# Side-chain replacements in a nanobody against a GIY-YIG protein

The target was a bacterial GIY-YIG domain-containing protein, or possibly one domain of it. Its site spanned helix, strand and loop residues, both hydrophobic and charged.

Target sequence: MCYVYVLQSEKDRGLYIGFTANLRRRLAEHQQGVSISTKSRRPWRLIYYEAYLEKLDAEGREKFLKSGAGRTFLKKQLRNHFELFPLTPRDLT

Starting nanobody: QVQLVESGGGLVQAEGSLRLSCLVSGDNFEGSDLGWYRQAPGKQREFVARINILDLLFYADSVRGRFTISKDNSKKTLYLQMGSLQPEDTAVYYCRLIRGGDYWGQGTQVTVSS

The predicted pose of the binder on its target:
């Protein structure tokens, strides 16, 4: 299984979108500060993920979710979550 | 309606141990993001530990190796086992539940004397 996942920072409420073959290990790495791109924005909350059998499907989905259209999709799909935990203004565009 | 009630706080000597409990009323316990936060006098509330919706355990750097978060689904209770307590751990400890809302307990005082 390959996973595409979305984290929201408790520090700045912004998103991080990633891809992994091992979701449990990758989430632990983000929380332990192993990844320099996510270390300063801890703690992180997992808010969404998808699982794919094929790696290329997961990679294509990651690219989509990182796009403007993907951001619009996430706002609609997770509307109730973002009412409780609003995105930063920059993540709204 | 979801309510969270913490218990188990108190005064303890340095290097001592305490176990905090958080009893959750309502239907939202299972499948929830469950966590402990703390607030020391004059400081901002900070993350301590979490059991996420995948049942993964996470800890703040300052407590890793000393604190253990756990839950009992049948009792709808979240726990924090605190060991090797230091004066820096003195704070009000809050439990938090996220599912169908963002819910906080009233807090329980932990005081660690040197």

All structures and binding effects here were computed rather than measured, and could be mistaken. Numbering runs sequentially along each chain, without an antibody scheme.

At the start, the binder's CDR2 loop lay against the target's Leu23, Arg24, Leu27 and Gln31, while framework and CDR side chains met the target's Glu10 and Arg45. Each design altered the baseline, the best binder so far, and replacements were kept only where stated.

## 1. Binder position 30

The binder with valine in place of Glu30 was predicted to grip the target about as tightly as the baseline. Neither side chain at this CDR1 position made steady contact, which probably explains why losing the charge mattered little.

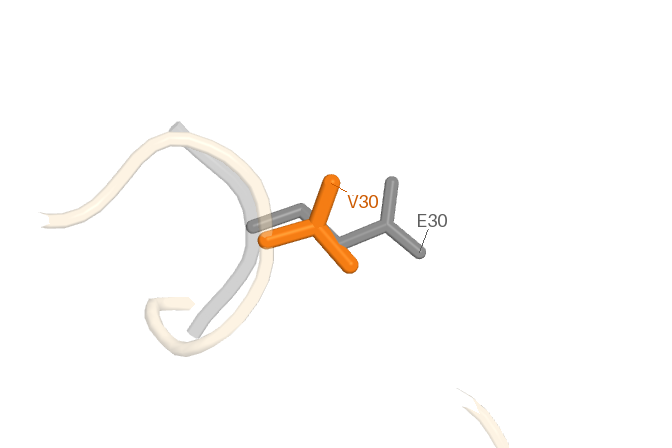
Valine in place of Glu30, with no target residue close enough to draw; close-ups show old side chains in gray, new ones in orange and target residues in blue. Throughout, dashed lines are the polar contacts of just the one model drawn; the text goes by what most predictions agree on, which may be fewer bonds.

## 2. Binder positions 56 and 58

Our model suggested that asparagine in place of Leu56, with valine in place of Phe58, greatly hindered recognition. Asn56 gained a hydrogen bond to the target's Arg24, but both CDR2 positions lost the target's Leu27. The new bond apparently could not repay the lost hydrophobic packing.

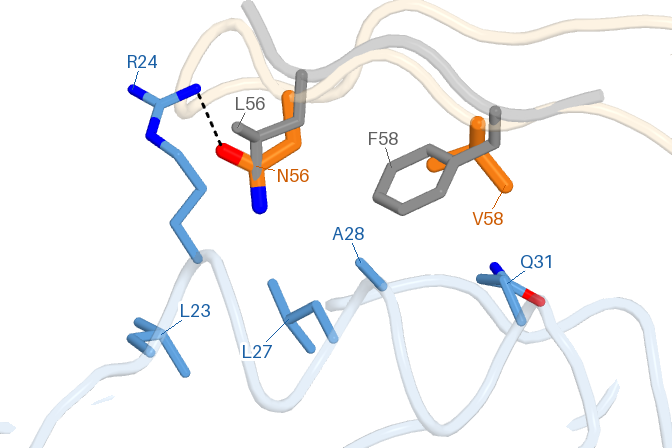
Asn56 and Val58 near the target's Arg24, Leu27 and Gln31.

## 3. Binder position 56

With arginine in place of Leu56, predicted binding was far weaker, and no reliable pose emerged. Leucine had rested against the target's Arg24 and Leu27, so a positive charge here plausibly met repulsion and an unsuitably greasy surface.

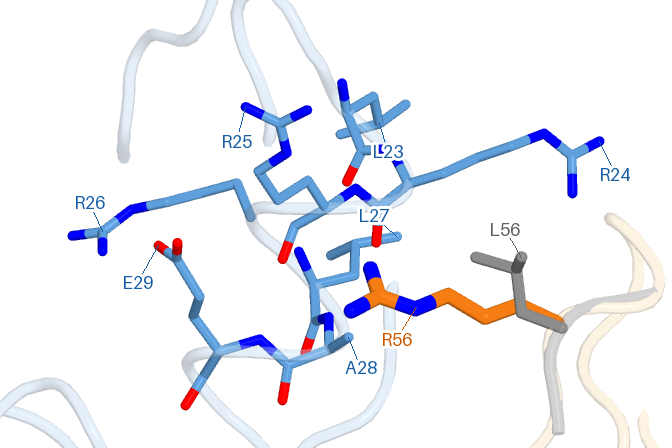
Arg56, laid onto the earlier design's pose, near the target's Arg24 and Leu27.

## 4. Binder positions 50 and 58

When leucine in place of Arg50 and tyrosine in place of Phe58 were introduced, the modelled complex was much weaker. Arg50, in CDR2, had formed a salt bridge with the target's Glu10 and a hydrogen bond to its Trp44 backbone, and leucine could supply neither. Tyr58 kept the target's Gln31 but lost Leu27.

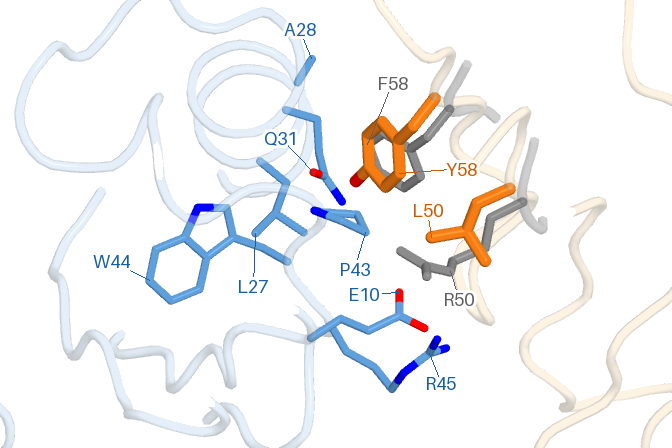
Leu50 and Tyr58 near the target's Glu10, Leu27, Gln31 and Trp44.

## 5. Binder positions 99 and 100

What lysine in place of Arg99 and asparagine in place of Gly100 did to predicted binding was strengthen it. Neither CDR3 position touched the target steadily before or after, so contacts did not explain the gain. Both replacements entered the baseline.

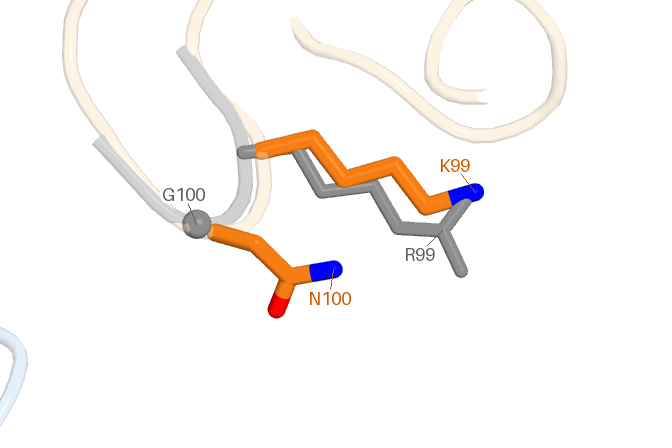
Lys99 and Asn100, with no target residue close enough to draw.

## 6. Binder positions 96 and 98

The form with tyrosine in place of both Arg96 and Ile98 was expected to hold the target less tightly. In CDR3, Tyr96 traded a salt bridge with the target's Glu10 for a hydrogen bond to Arg45, while Tyr98 added the target's His81 and Leu84. The binder's Tyr37 also lost contacts, suggesting that disturbing the polar network outweighed the extra packing.

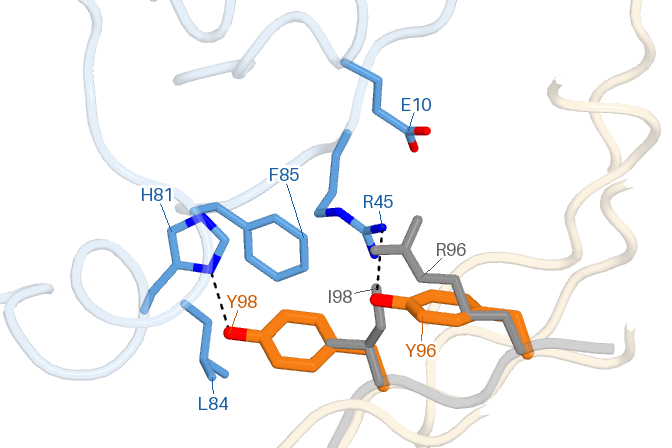
Tyr96 and Tyr98 near the target's Glu10, Arg45, His81 and Phe85.

## 7. Binder positions 56 and 59

The model indicated that alanine in place of Leu56, with asparagine in place of Tyr59, hindered recognition. Alanine only grazed the target's Arg24 and no longer reached Leu27. Position 59 had little contact either way, making lost packing the likelier cause.

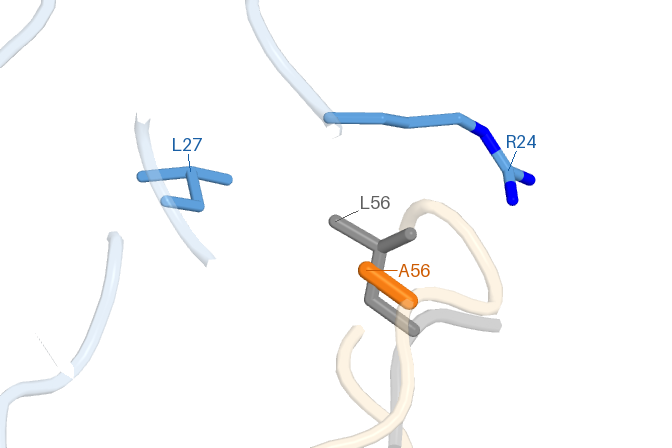
Ala56 near the target's Arg24 and Leu27.

## 8. Binder position 54

With isoleucine in place of Leu54, computed binding was weaker than for the baseline. Both CDR2 residues nestled against the target's Leu23, Leu46 and Tyr49 and made a backbone hydrogen bond to Arg24, so the contacts left the loss unexplained.

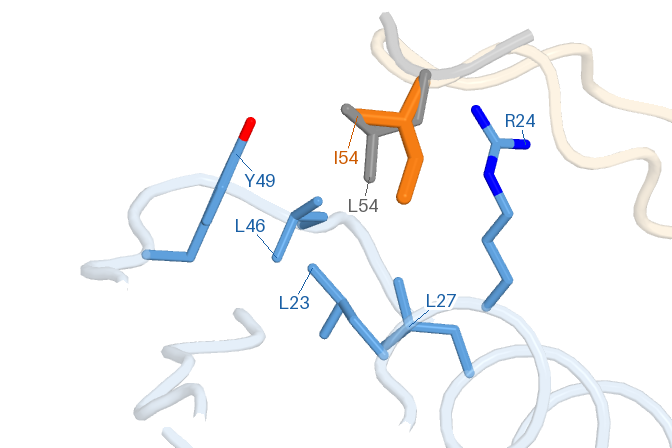
Ile54 near the target's Leu23, Arg24, Leu46 and Tyr49.

## 9. Binder positions 33 and 50

When leucine in place of Asp33 and asparagine in place of Arg50 were introduced, the predicted complex was far weaker. Leu33, in CDR1, still touched the target's Arg45 but could not pair with its charge, and Asn50 lost the target's Glu10 and Trp44. Removing two salt bridges probably accounted for much of the drop.

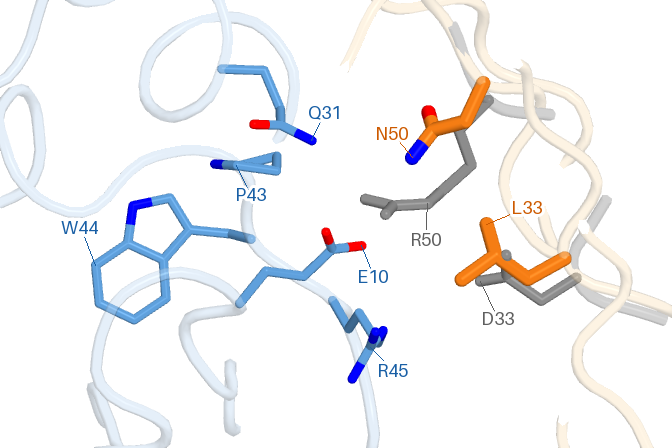
Leu33 and Asn50 near the target's Glu10, Trp44 and Arg45.

## 10. Binder positions 50 and 56

Tyrosine in place of Arg50, with tryptophan in place of Leu56, sharply weakened predicted binding. Tyr50 hydrogen-bonded to the target's Gln31 and Trp44 backbone but gave up the Glu10 salt bridge. Trp56 reached the target's Leu23, while the binder's Leu54 lost much of its hold, perhaps crowded out by the large ring.

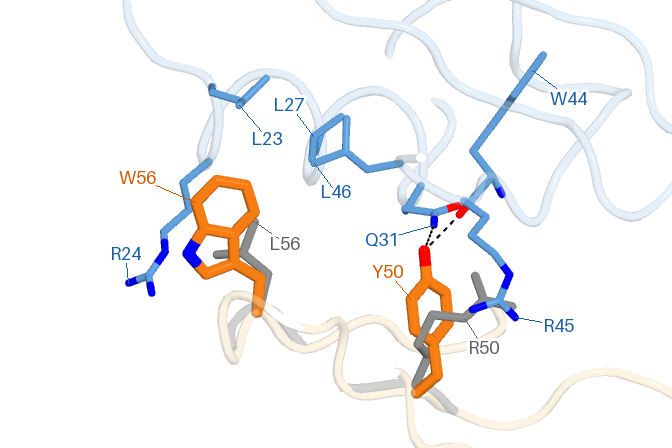
Tyr50 and Trp56 near the target's Leu23, Leu27, Gln31 and Trp44.

## 11. Binder position 58

The form with leucine in place of Phe58 was predicted to grip more tightly, and became the baseline. Leucine kept the target's Gln31 and lost Leu27, while the binder's Ile53 gained the target's Leu46. The smaller side chain may have let CDR2 settle differently.

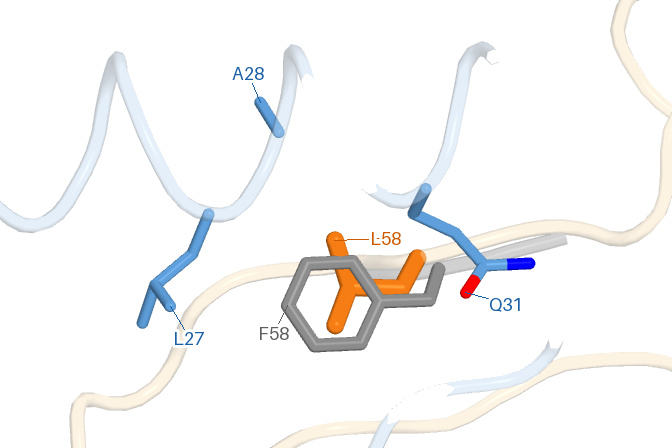
Leu58 near the target's Leu27, Ala28 and Gln31.

## 12. Binder position 50

Our model suggested that lysine in place of Arg50 impaired recognition. Lysine retained the links to the target's Glu10 and Trp44, but the binder's Tyr37 lost its hydrogen bond to the target's Arg45. Charge alone seemed insufficient, and arginine's broad, flat tip may have suited this network better.

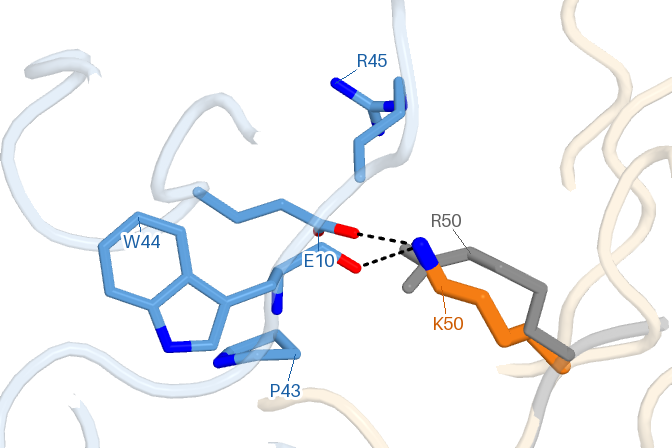
Lys50 near the target's Glu10, Trp44 and Arg45.

## 13. Binder positions 54 and 55

With phenylalanine in place of Leu54 and isoleucine in place of Asp55, modelled binding was much weaker. Both positions kept their contacts, but the binder's Ile53 and Leu56 lost the target's Leu46 and Arg24, respectively. The aromatic ring may have displaced its neighbours.

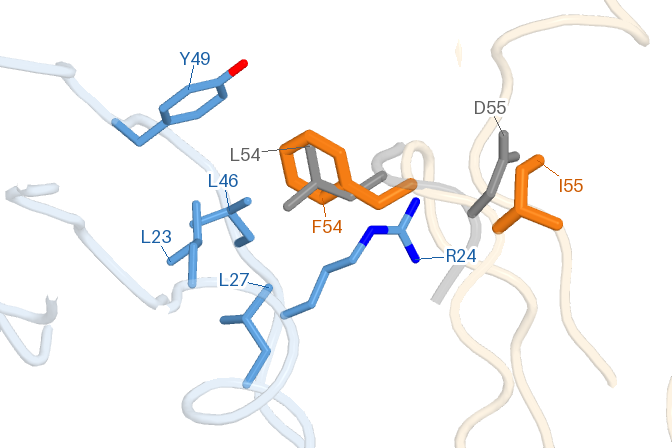
Phe54 and Ile55 near the target's Leu23, Arg24, Leu46 and Tyr49.

## 14. Binder positions 54 and 55

When phenylalanine in place of Leu54 was paired with proline in place of Asp55, the computed complex was far weaker. Pro55 gained a backbone hydrogen bond to the target's Arg24, but the same neighbouring contacts vanished, as did the binder's Tyr59 backbone bond to the target's Gln31. Phenylalanine was the shared suspect, although both designs also removed Asp55.

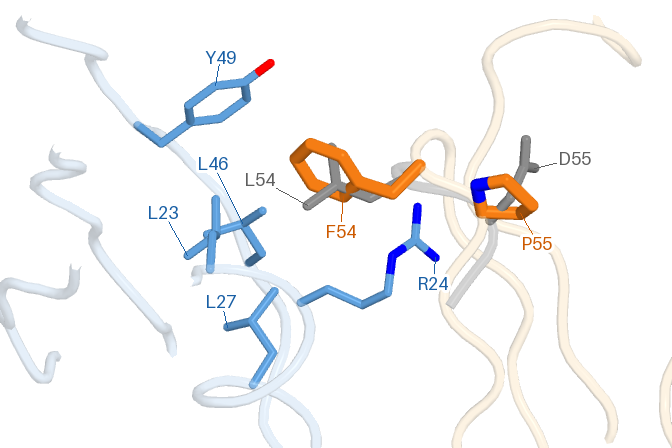
Phe54 and Pro55 near the target's Leu23, Arg24, Leu46 and Tyr49.

## 15. Binder positions 58 and 102

What tyrosine in place of Leu58 and phenylalanine in place of Asp102 did to predicted binding was weaken it greatly. The old residues had touched the target's Gln31 and Phe85, respectively. The variant could not be placed with confidence, so the cause remained uncertain.

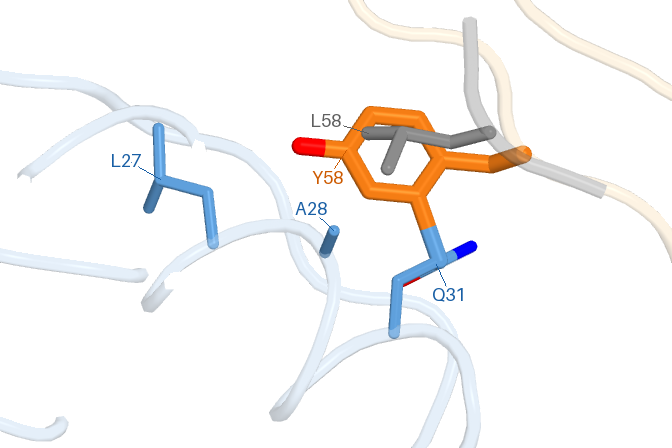
Tyr58 near the target's Leu27, Ala28 and Gln31.

## 16. Binder positions 59 and 96

The form with asparagine in place of Tyr59 and leucine in place of Arg96 was expected to grip far less tightly, and its pose was unreliable. Tyr59 had bonded to the target's Gln31 through its backbone, which asparagine could also offer. Leucine could not replace the salt bridge to the target's Glu10, making it the likelier liability.

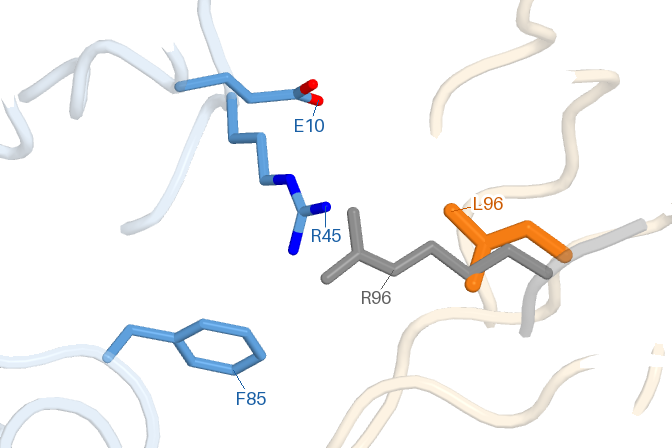
Leu96 near the target's Glu10, Arg45 and Phe85.

## 17. Binder positions 54 and 57

The model indicated that isoleucine in place of Leu54, with proline in place of Leu57, enhanced recognition, and both joined the baseline. Ile54 kept leucine's contacts, while Pro57 only brushed the target's Arg24. The binder's Asp33, Asp55 and Leu58 gained contacts with the target's Arg45, Arg24 and Ala28, respectively, although its Arg50 lost the Trp44 bond.

Isoleucine alone had lowered predicted binding in design 8, so its effect seemed to depend on context. Proline may have shaped the loop favorably, but it was never tested alone, and position 58 had also changed since then.

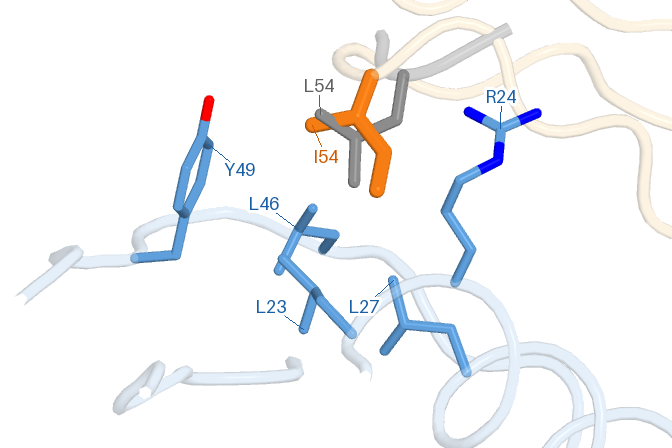
Ile54 near the target's Leu23, Arg24, Leu46 and Tyr49.

## 18. Binder position 54

With proline in place of Ile54, predicted binding was far weaker than for the baseline. Proline stayed against the target's Arg24 but lost Leu23, Leu46 and Tyr49. Its compact ring presumably could not fill that hydrophobic patch.

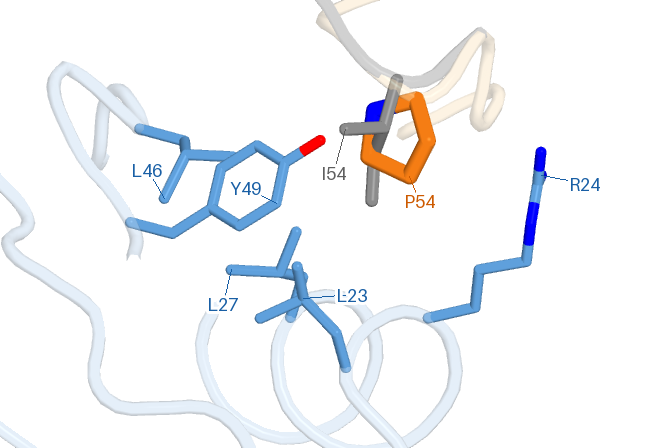
Pro54 near the target's Leu23, Arg24, Leu46 and Tyr49.

## What the target wanted from a binder

Design 17 was best overall, carrying Ile54, Pro57, Leu58, Lys99 and Asn100. It had a confidently modelled interface and was predicted to bind far better than the starting nanobody.

Final sequence: QVQLVESGGGLVQAEGSLRLSCLVSGDNFEGSDLGWYRQAPGKQREFVARINIIDLPLYADSVRGRFTISKDNSKKTLYLQMGSLQPEDTAVYYCRLIKNGDYWGQGTQVTVSS

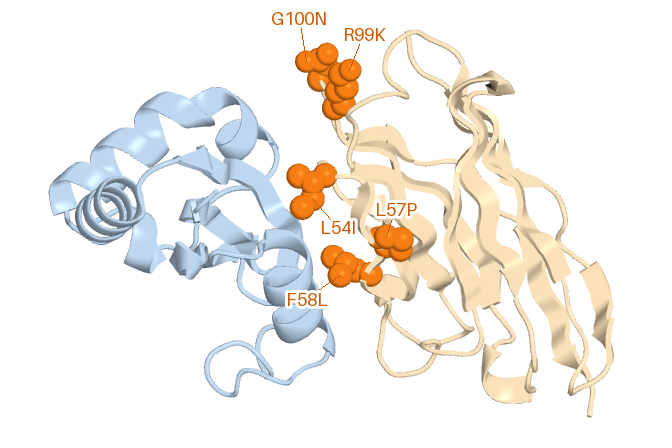
The whole final complex, with the target pale blue, the binder pale orange and side chains that differ from the start as orange spheres.

The predictions favored medium-sized aliphatic side chains in CDR2. These were leucine or, in context, isoleucine at 54 against the target's Leu23, Leu46 and Tyr49, leucine at 56 against its Arg24 and Leu27, and leucine at 58 against its Ala28 and Gln31.

They also favored keeping the binder's polar network: Arg50 and Arg96 paired with the target's Glu10, Asp33 with its Arg45, and Tyr37 hydrogen-bonded to both. The binder's Ile98 and Asp102 covered the target's Phe85, though neither was tested alone.

The predictions argued against proline at 54, arginine at 56 and even lysine at 50. Designs with aromatic replacements in CDR2, small or polar residues at 56, or lost salt bridges also fared worse, although paired replacements left individual effects uncertain.